# Substitutions in a minibinder against an ABC transporter substrate-binding protein

The target is an ABC transporter substrate-binding protein from *Corynebacterium belfantii*.

Target sequence: MRDDLKTRGEKVPAEQRPSAYVGGFLSKGHTGSRGTHGAYPPLAAIGANNVAAPAGNKAVTVDIEDLVNWNPDVVFLTASNMNMIRDDVAARPQLYDEVAAFHNGKLYSQLPYNFYGANSEIAIADAYYAGTVLAPEAFSDIDPVKKFDEITELFLGKKLYADFEAAGLTFGKVEL

Starting binder sequence: SDEEIDRVIERLRRAFEYYDGDALQFLKNILKNYKKLSKNSPPDQKIRVRVFLENYPEFARLILQ

Here is the predicted structure of the unmutated complex.
Amino acid sequence: MRDDLKTRGEKVPAEQRPSAYVGGFLSKGHTGSRGTHGAYPPLAAIGANNVAAPAGNKAVTVDIEDLVNWNPDVVFLTASNMNMIRDDVAARPQLYDEVAAFHNGKLYSQLPYNFYGANSEIAIADAYYAGTVLAPEAFSDIDPVKKFDEITELFLGKKLYADFEAAGLTFGKVEL
Amino acid sequence: SDEEIDRVIERLRRAFEYYDGDALQFLKNILKNYKKLSKNSPPDQKIRVRVFLENYPEFARLILQ
Repeated sequence: MRDDLKTRGEKVPAEQRPSAYVGGFLSKGHTGSRGTHGAYPPLAAIGANNVAAPAGNKAVTVDIEDLVNWNPDVVFLTASNMNMIRDDVAARPQLYDEVAAFHNGKLYSQLPYNFYGANSEIAIADAYYAGTVLAPEAFSDIDPVKKFDEITELFLGKKLYADFEAAGLTFGKVEL
Repeated sequence: SDEEIDRVIERLRRAFEYYDGDALQFLKNILKNYKKLSKNSPPDQKIRVRVFLENYPEFARLILQ
């Protein structure tokens, strides 16, 4: 199925792929939305244009000026750290407004990913959701909630989206 | 103990036939999360571990005694 993700991602010509950023990871302290990773597996799985990719396979904390200069078209934010993300944005509202994705509300969630020991089933589901956002035609037959339930039932034995949703962990647009 | 682990790995390989994955690495992740589990653990990890142990009783027996 990772071949399926790759094949769908390749349907979008490279020059038409929107730039993407994933933020909100707790790398080396509190970073709010500025904690990111150059090889974030859900984005890598679909061949997304991850703006942090030049940093390589490592967690990084970026300056807000880097984020403004990168100016990603779409921003993904981890659902598990939303309070810290909101605090960071609220502290620097004018700078974040210069980032097109924040200004235009192109902010979407990701369910928690564990860089150590990888929660593969969640990462696969996150990749499908990211695909529906970044390449809607190539992922037009994908319902992210149904896909998450299919994956969690297969790996863990139960459809878990309702349980995740009850805990505040959902796919969707993020309102800051 | 070794026979029980082999049975769990075989069940996971069948599940992984649909999605590429590493069954041993997946079990290591579950075990690590179980060992760190507390009241204050992230809810996604609590849900994952609880449900996995309910559906893989062989693994649960090895971990719980």

All structures and binding outcomes here are computed, and none has been measured.

## N55H

N55H yields a binder predicted to grip the target less firmly than the starting design, our first reference. N55, in binder helix 3, rests against target G157. Histidine keeps that contact and adds a hydrogen bond to the G157 backbone, so the contacts do not explain the loss. N55 stays.

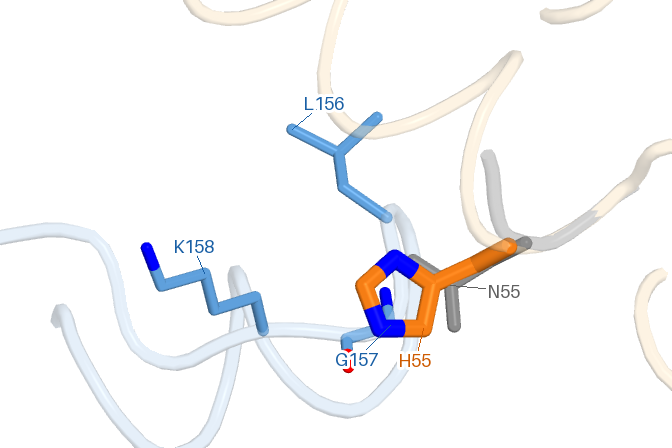
N55H near target L156, G157 and K158, with the old side chain gray, the new one orange and target residues blue. In every panel, a dashed line is a polar contact in that particular model; the text counts only contacts that most of the models share.

## F26W and V51A

Carrying F26W and V51A, the modelled complex appears more stable than the reference. In binder helix 2, tryptophan keeps the phenylalanine's contacts with target E121, F155 and L156 and adds a hydrogen bond to E121. An indole, largely nonpolar but bearing an NH donor, plausibly suits this mixed surface. In helix 3, the smaller A51 retains target L160 but gives up L156 and K158. Neither substitution can be credited alone, and both enter the new reference.

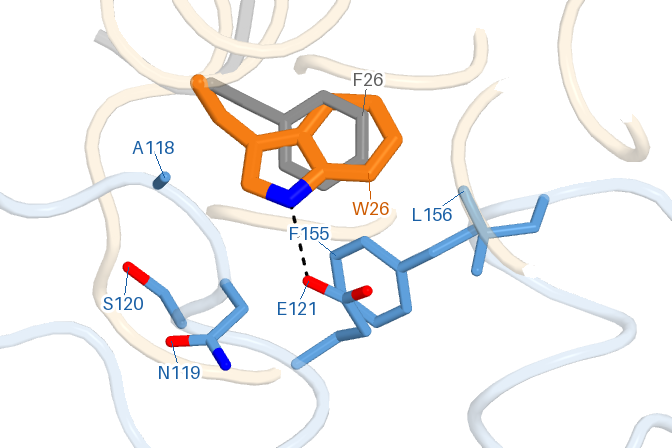
F26W among target residues including E121, F155 and L156.

## Y18K

With Y18K, predicted binding is tighter than for the reference. The tyrosine in binder helix 1 lies against target M1, whereas lysine only grazes target M1, R2 and D3. Nearby, binder D20 gains a salt bridge to target R2, though this need not be the cause of the improvement. K18 is carried forward.

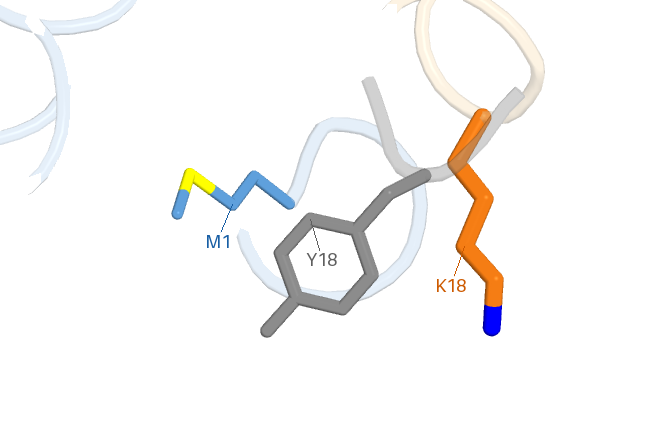
Y18K beside target M1.

## R48F

Given R48F, the binder is expected to bind much less strongly than the reference. From helix 3, R48 lies along target N119, I122, L156 and F164 and forms a salt bridge with E121. Phenylalanine keeps only N119 and L156. Losing the charge pair probably matters, and R48 is retained.

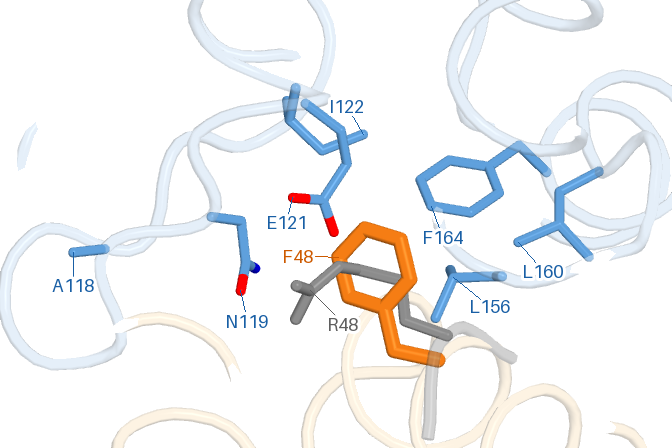
R48F with target residues including N119, E121, I122 and L156.

## F16A

F16A produces a design with a weaker predicted grip than the reference. The ring of F16, in binder helix 1, meets target F155, while alanine makes no lasting contact. The likely cost is lost aromatic packing, so the reference stands.

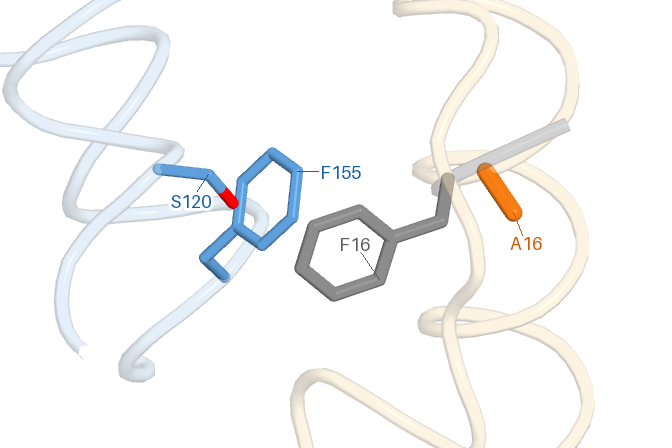
F16A near target S120 and F155.

## N55E

With N55E, the computed complex appears far less stable than the reference. The original asparagine touches target G157, but the variant cannot be placed reliably on the target, so its contacts offer no explanation. The substitution is dropped.

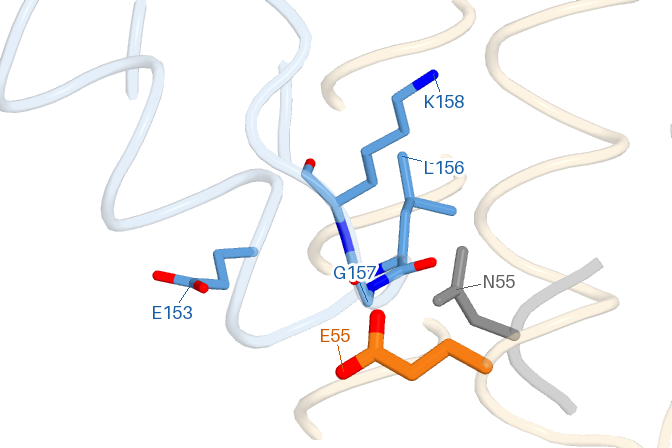
N55E, overlaid on the earlier design's pose, near target E153, L156, G157 and K158.

## F16Y and D20N

For F16Y with D20N, the prediction is much looser binding than the reference. Tyrosine preserves the contact with target F155. In the binder loop after helix 1, the neutral N20 loses the salt bridge to target R2 and touches target D3 instead, while binder A15 loses target F155. The damage cannot be assigned to either substitution, and neither is kept.

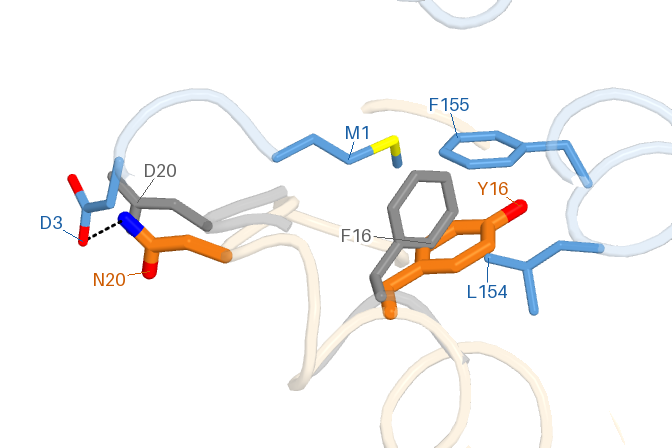
F16Y and D20N, with the old binder overlaid on the new pose, near target M1, D3, L154 and F155.

## D20G

If the binder receives D20G, it is predicted to bind more strongly than the reference. Glycine gives up the salt bridge to target R2 and only brushes target I124. Helix 1, however, gains contacts: binder R11 meets target L154 and hydrogen-bonds to the target E153 backbone, and binder Y19 reaches target I151. A more flexible loop may let this helix settle better. G20 joins the reference.

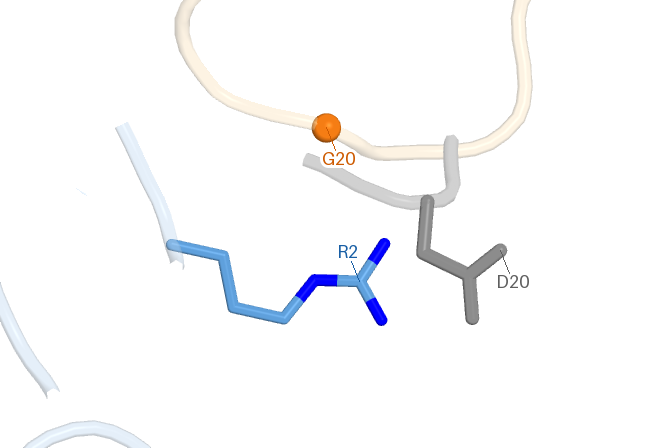
D20G beside target R2.

## G21V

G21V gives a binder expected to hold the target less firmly than the reference. The loop glycine scarcely reaches target S120, whereas valine sits against both S120 and F155. Elsewhere, binder N55 loses its hydrogen bond to the target L156 backbone. A branched side chain may restrict the loop enough to outweigh the added packing. G21 stays.

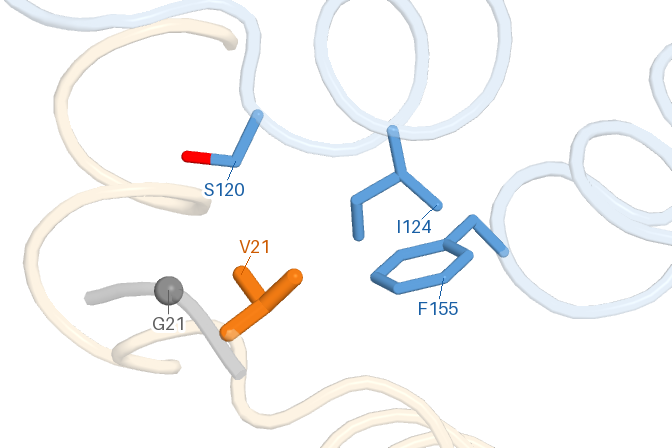
G21V near target S120, I124 and F155.

## F16A and D44A

Bearing F16A and D44A, the modelled complex looks less stable than the reference. Binder position 16 again loses target F155. In helix 3, D44 contacts target P112 and F164, and alanine keeps only F164. F16A was unfavorable alone in an earlier reference, so the effect of D44A remains uncertain. Neither is adopted.

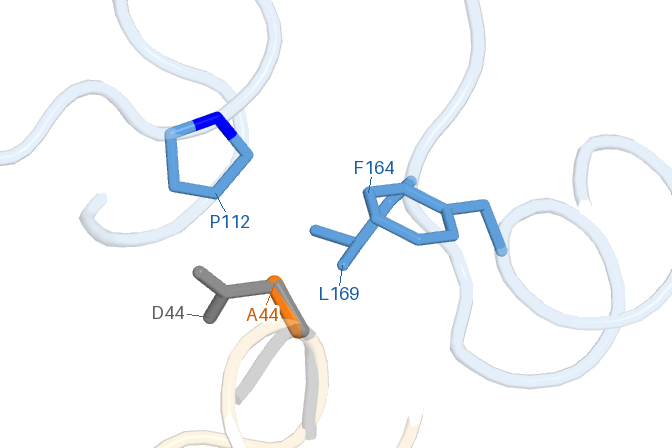
D44A near target P112, F164 and L169.

## R48L

R48L is predicted to make binding looser than in the reference. Leucine finds nonpolar partners in target I122 and F164 but abandons the arginine's contacts with N119 and L156 and its salt bridge to E121. Hydrophobic contact apparently cannot replace these interactions, and the reference is unchanged.

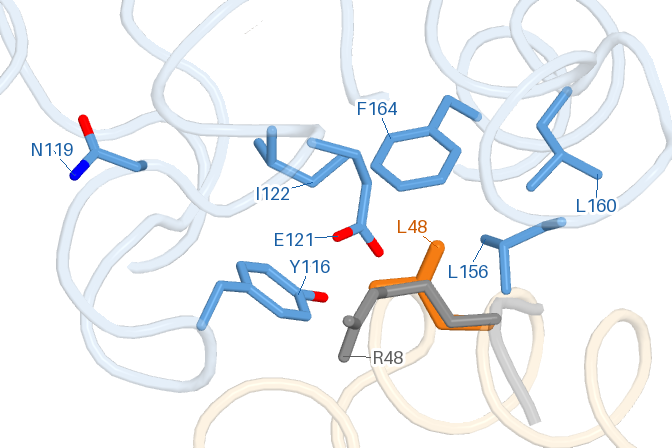
R48L among target residues including E121, I122, L156 and F164.

## F16A in the G20 background

With F16A alone, the binder is expected to bind less strongly than the current reference. Alanine hardly reaches target F155, where the ring was seated. Binder Y19 also loses F155, and binder R11 loses its hydrogen bond to target E153 and its packing against L154. F16 may therefore help position helix 1, and it is retained.

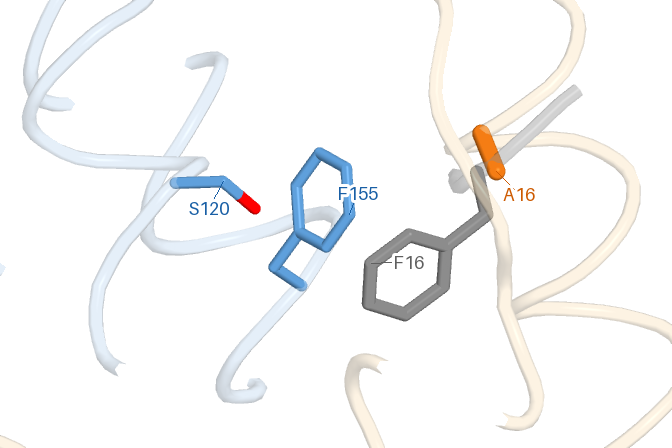
F16A beside target S120 and F155.

## R11W

R11W yields a design predicted to grip far less firmly than the reference. In binder helix 1, R11 hydrogen-bonds to the backbone of target E153 and L154. Tryptophan lies against target L154 and G157 but makes neither bond, and binder Y56 loses its hydrogen bond to G157. This stretch of backbone seems better served by arginine's flexible reach and multiple donors. R11 stays.

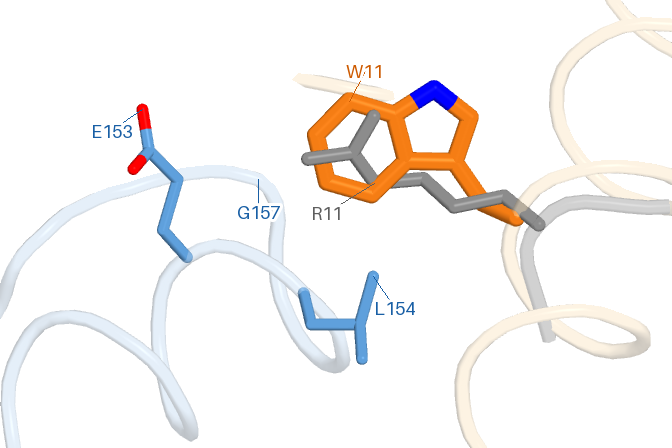
R11W near target E153, L154 and G157.

## R48W

Carrying R48W, the predicted complex appears much less stable than the reference. Tryptophan contacts target N119, E121, I122 and L156, and replaces the salt bridge to E121 with a hydrogen bond. Phenylalanine, leucine and tryptophan pack differently, yet all lack a charge and all fare worse, which suggests that the charge pair matters. R48 is kept.

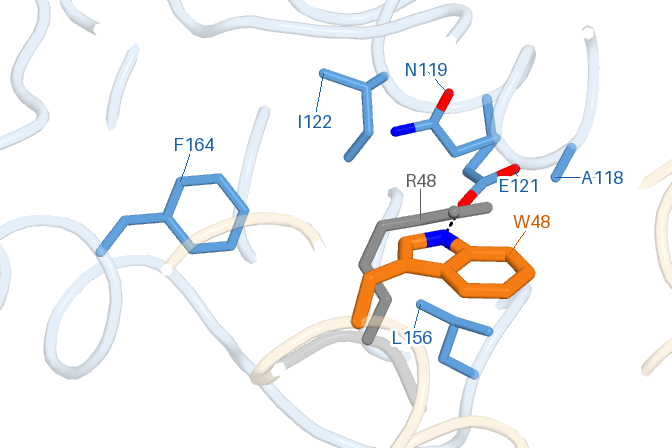
R48W among target residues including N119, E121, I122 and L156.

## D22Y

For D22Y, computed binding is far looser than for the reference. The loop aspartate only skims target S120, while tyrosine rests against target I124. Binder K18 now lies near the like-charged target K147, and binder R11 and L12 lose their packing against target L154 and F155, respectively. The bulky ring may shift the binder unfavorably, and D22 remains.

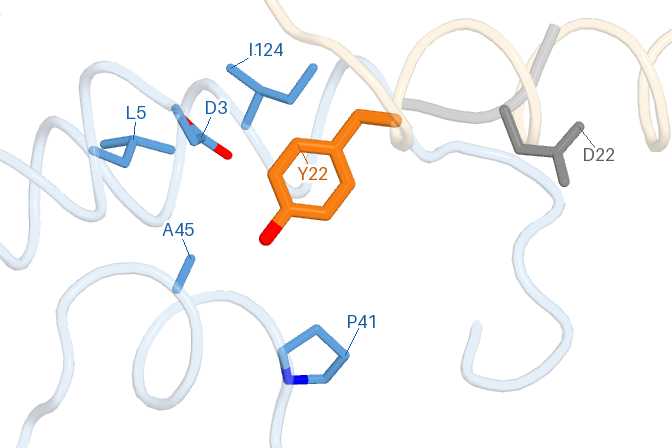
D22Y, with the old binder overlaid on the new pose, near target D3, L5, P41, A45 and I124.

## D44I

If D44I is introduced, the binder is predicted to bind much less strongly than the reference. Isoleucine keeps the aspartate's contacts with target P112 and F164 and adds L169, so local packing does not explain the result. Losses elsewhere may contribute: binder R11, N29 and P43 part from target E153, A118 and A167, respectively. D44 is retained.

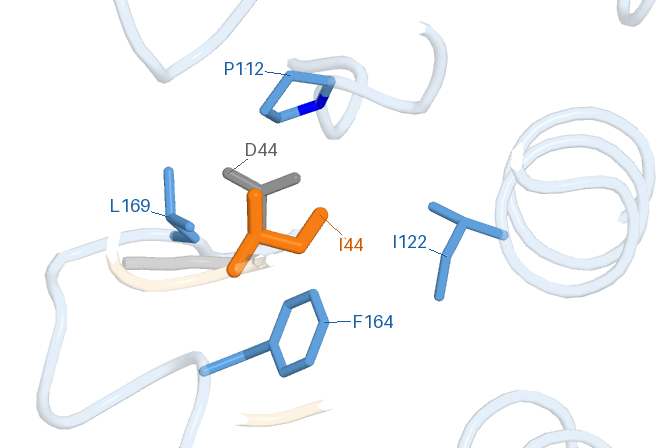
D44I near target P112, I122, F164 and L169.

## F52Y

F52Y leaves the binder with a far weaker predicted grip than the reference. F52, in helix 3, sits against target L156, which tyrosine only grazes. Binder N55 also loses its hydrogen bond to that residue's backbone. The added hydroxyl may be poorly accommodated at this nonpolar contact, and F52 stays.

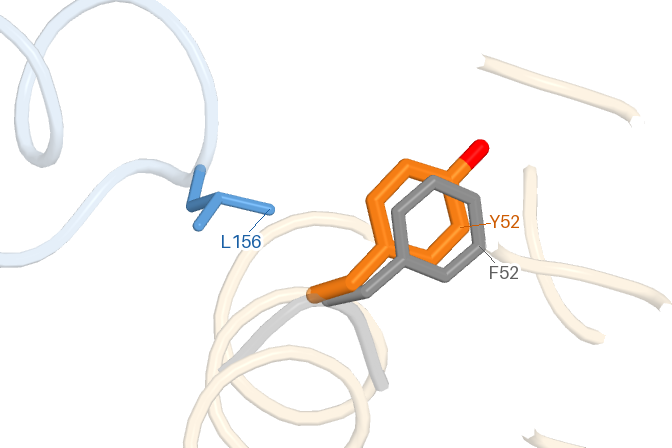
F52Y beside target L156.

## The resulting design

The best design carries Y18K, D20G, F26W and V51A. Its interface is modelled with confidence, and it is predicted to bind far better than the starting binder.

Final sequence: SDEEIDRVIERLRRAFEKYGGDALQWLKNILKNYKKLSKNSPPDQKIRVRAFLENYPEFARLILQ

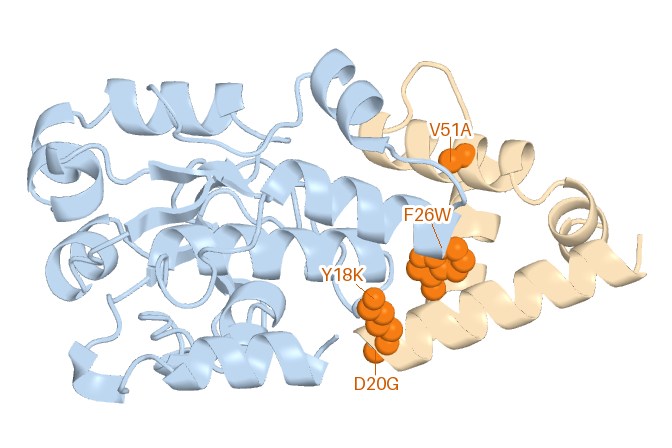
The final complex, with the target pale blue, the binder pale orange and side chains that differ from the start as orange spheres.

## What this target wants from a binder

The predictions favor nonpolar coverage of target L154, F155 and L156, with phenylalanine at binder positions 16 and 52. Binder L12, A15, Y19 and Y56 also cover this patch, although they were not varied. Tryptophan at binder position 26 joins that packing to a hydrogen bond with target E121, and is favored together with a small alanine at 51.

They also favor two binder arginines: R48 to pair with target E121, and R11 to hydrogen-bond to the target backbone at E153 and L154. Among the residues tried, the binder does best with lysine at 18, glycine at 20 and 21, aspartate at 22 and 44, and asparagine at 55.

The predictions argue against exchanging either arginine for a hydrophobic residue, trimming F16 to alanine, adding a hydroxyl to F52, or placing bulkier side chains at binder positions 21 and 22. Extra local contact is an unreliable guide here, since N55H, G21V and D44I each add some and still weaken predicted binding.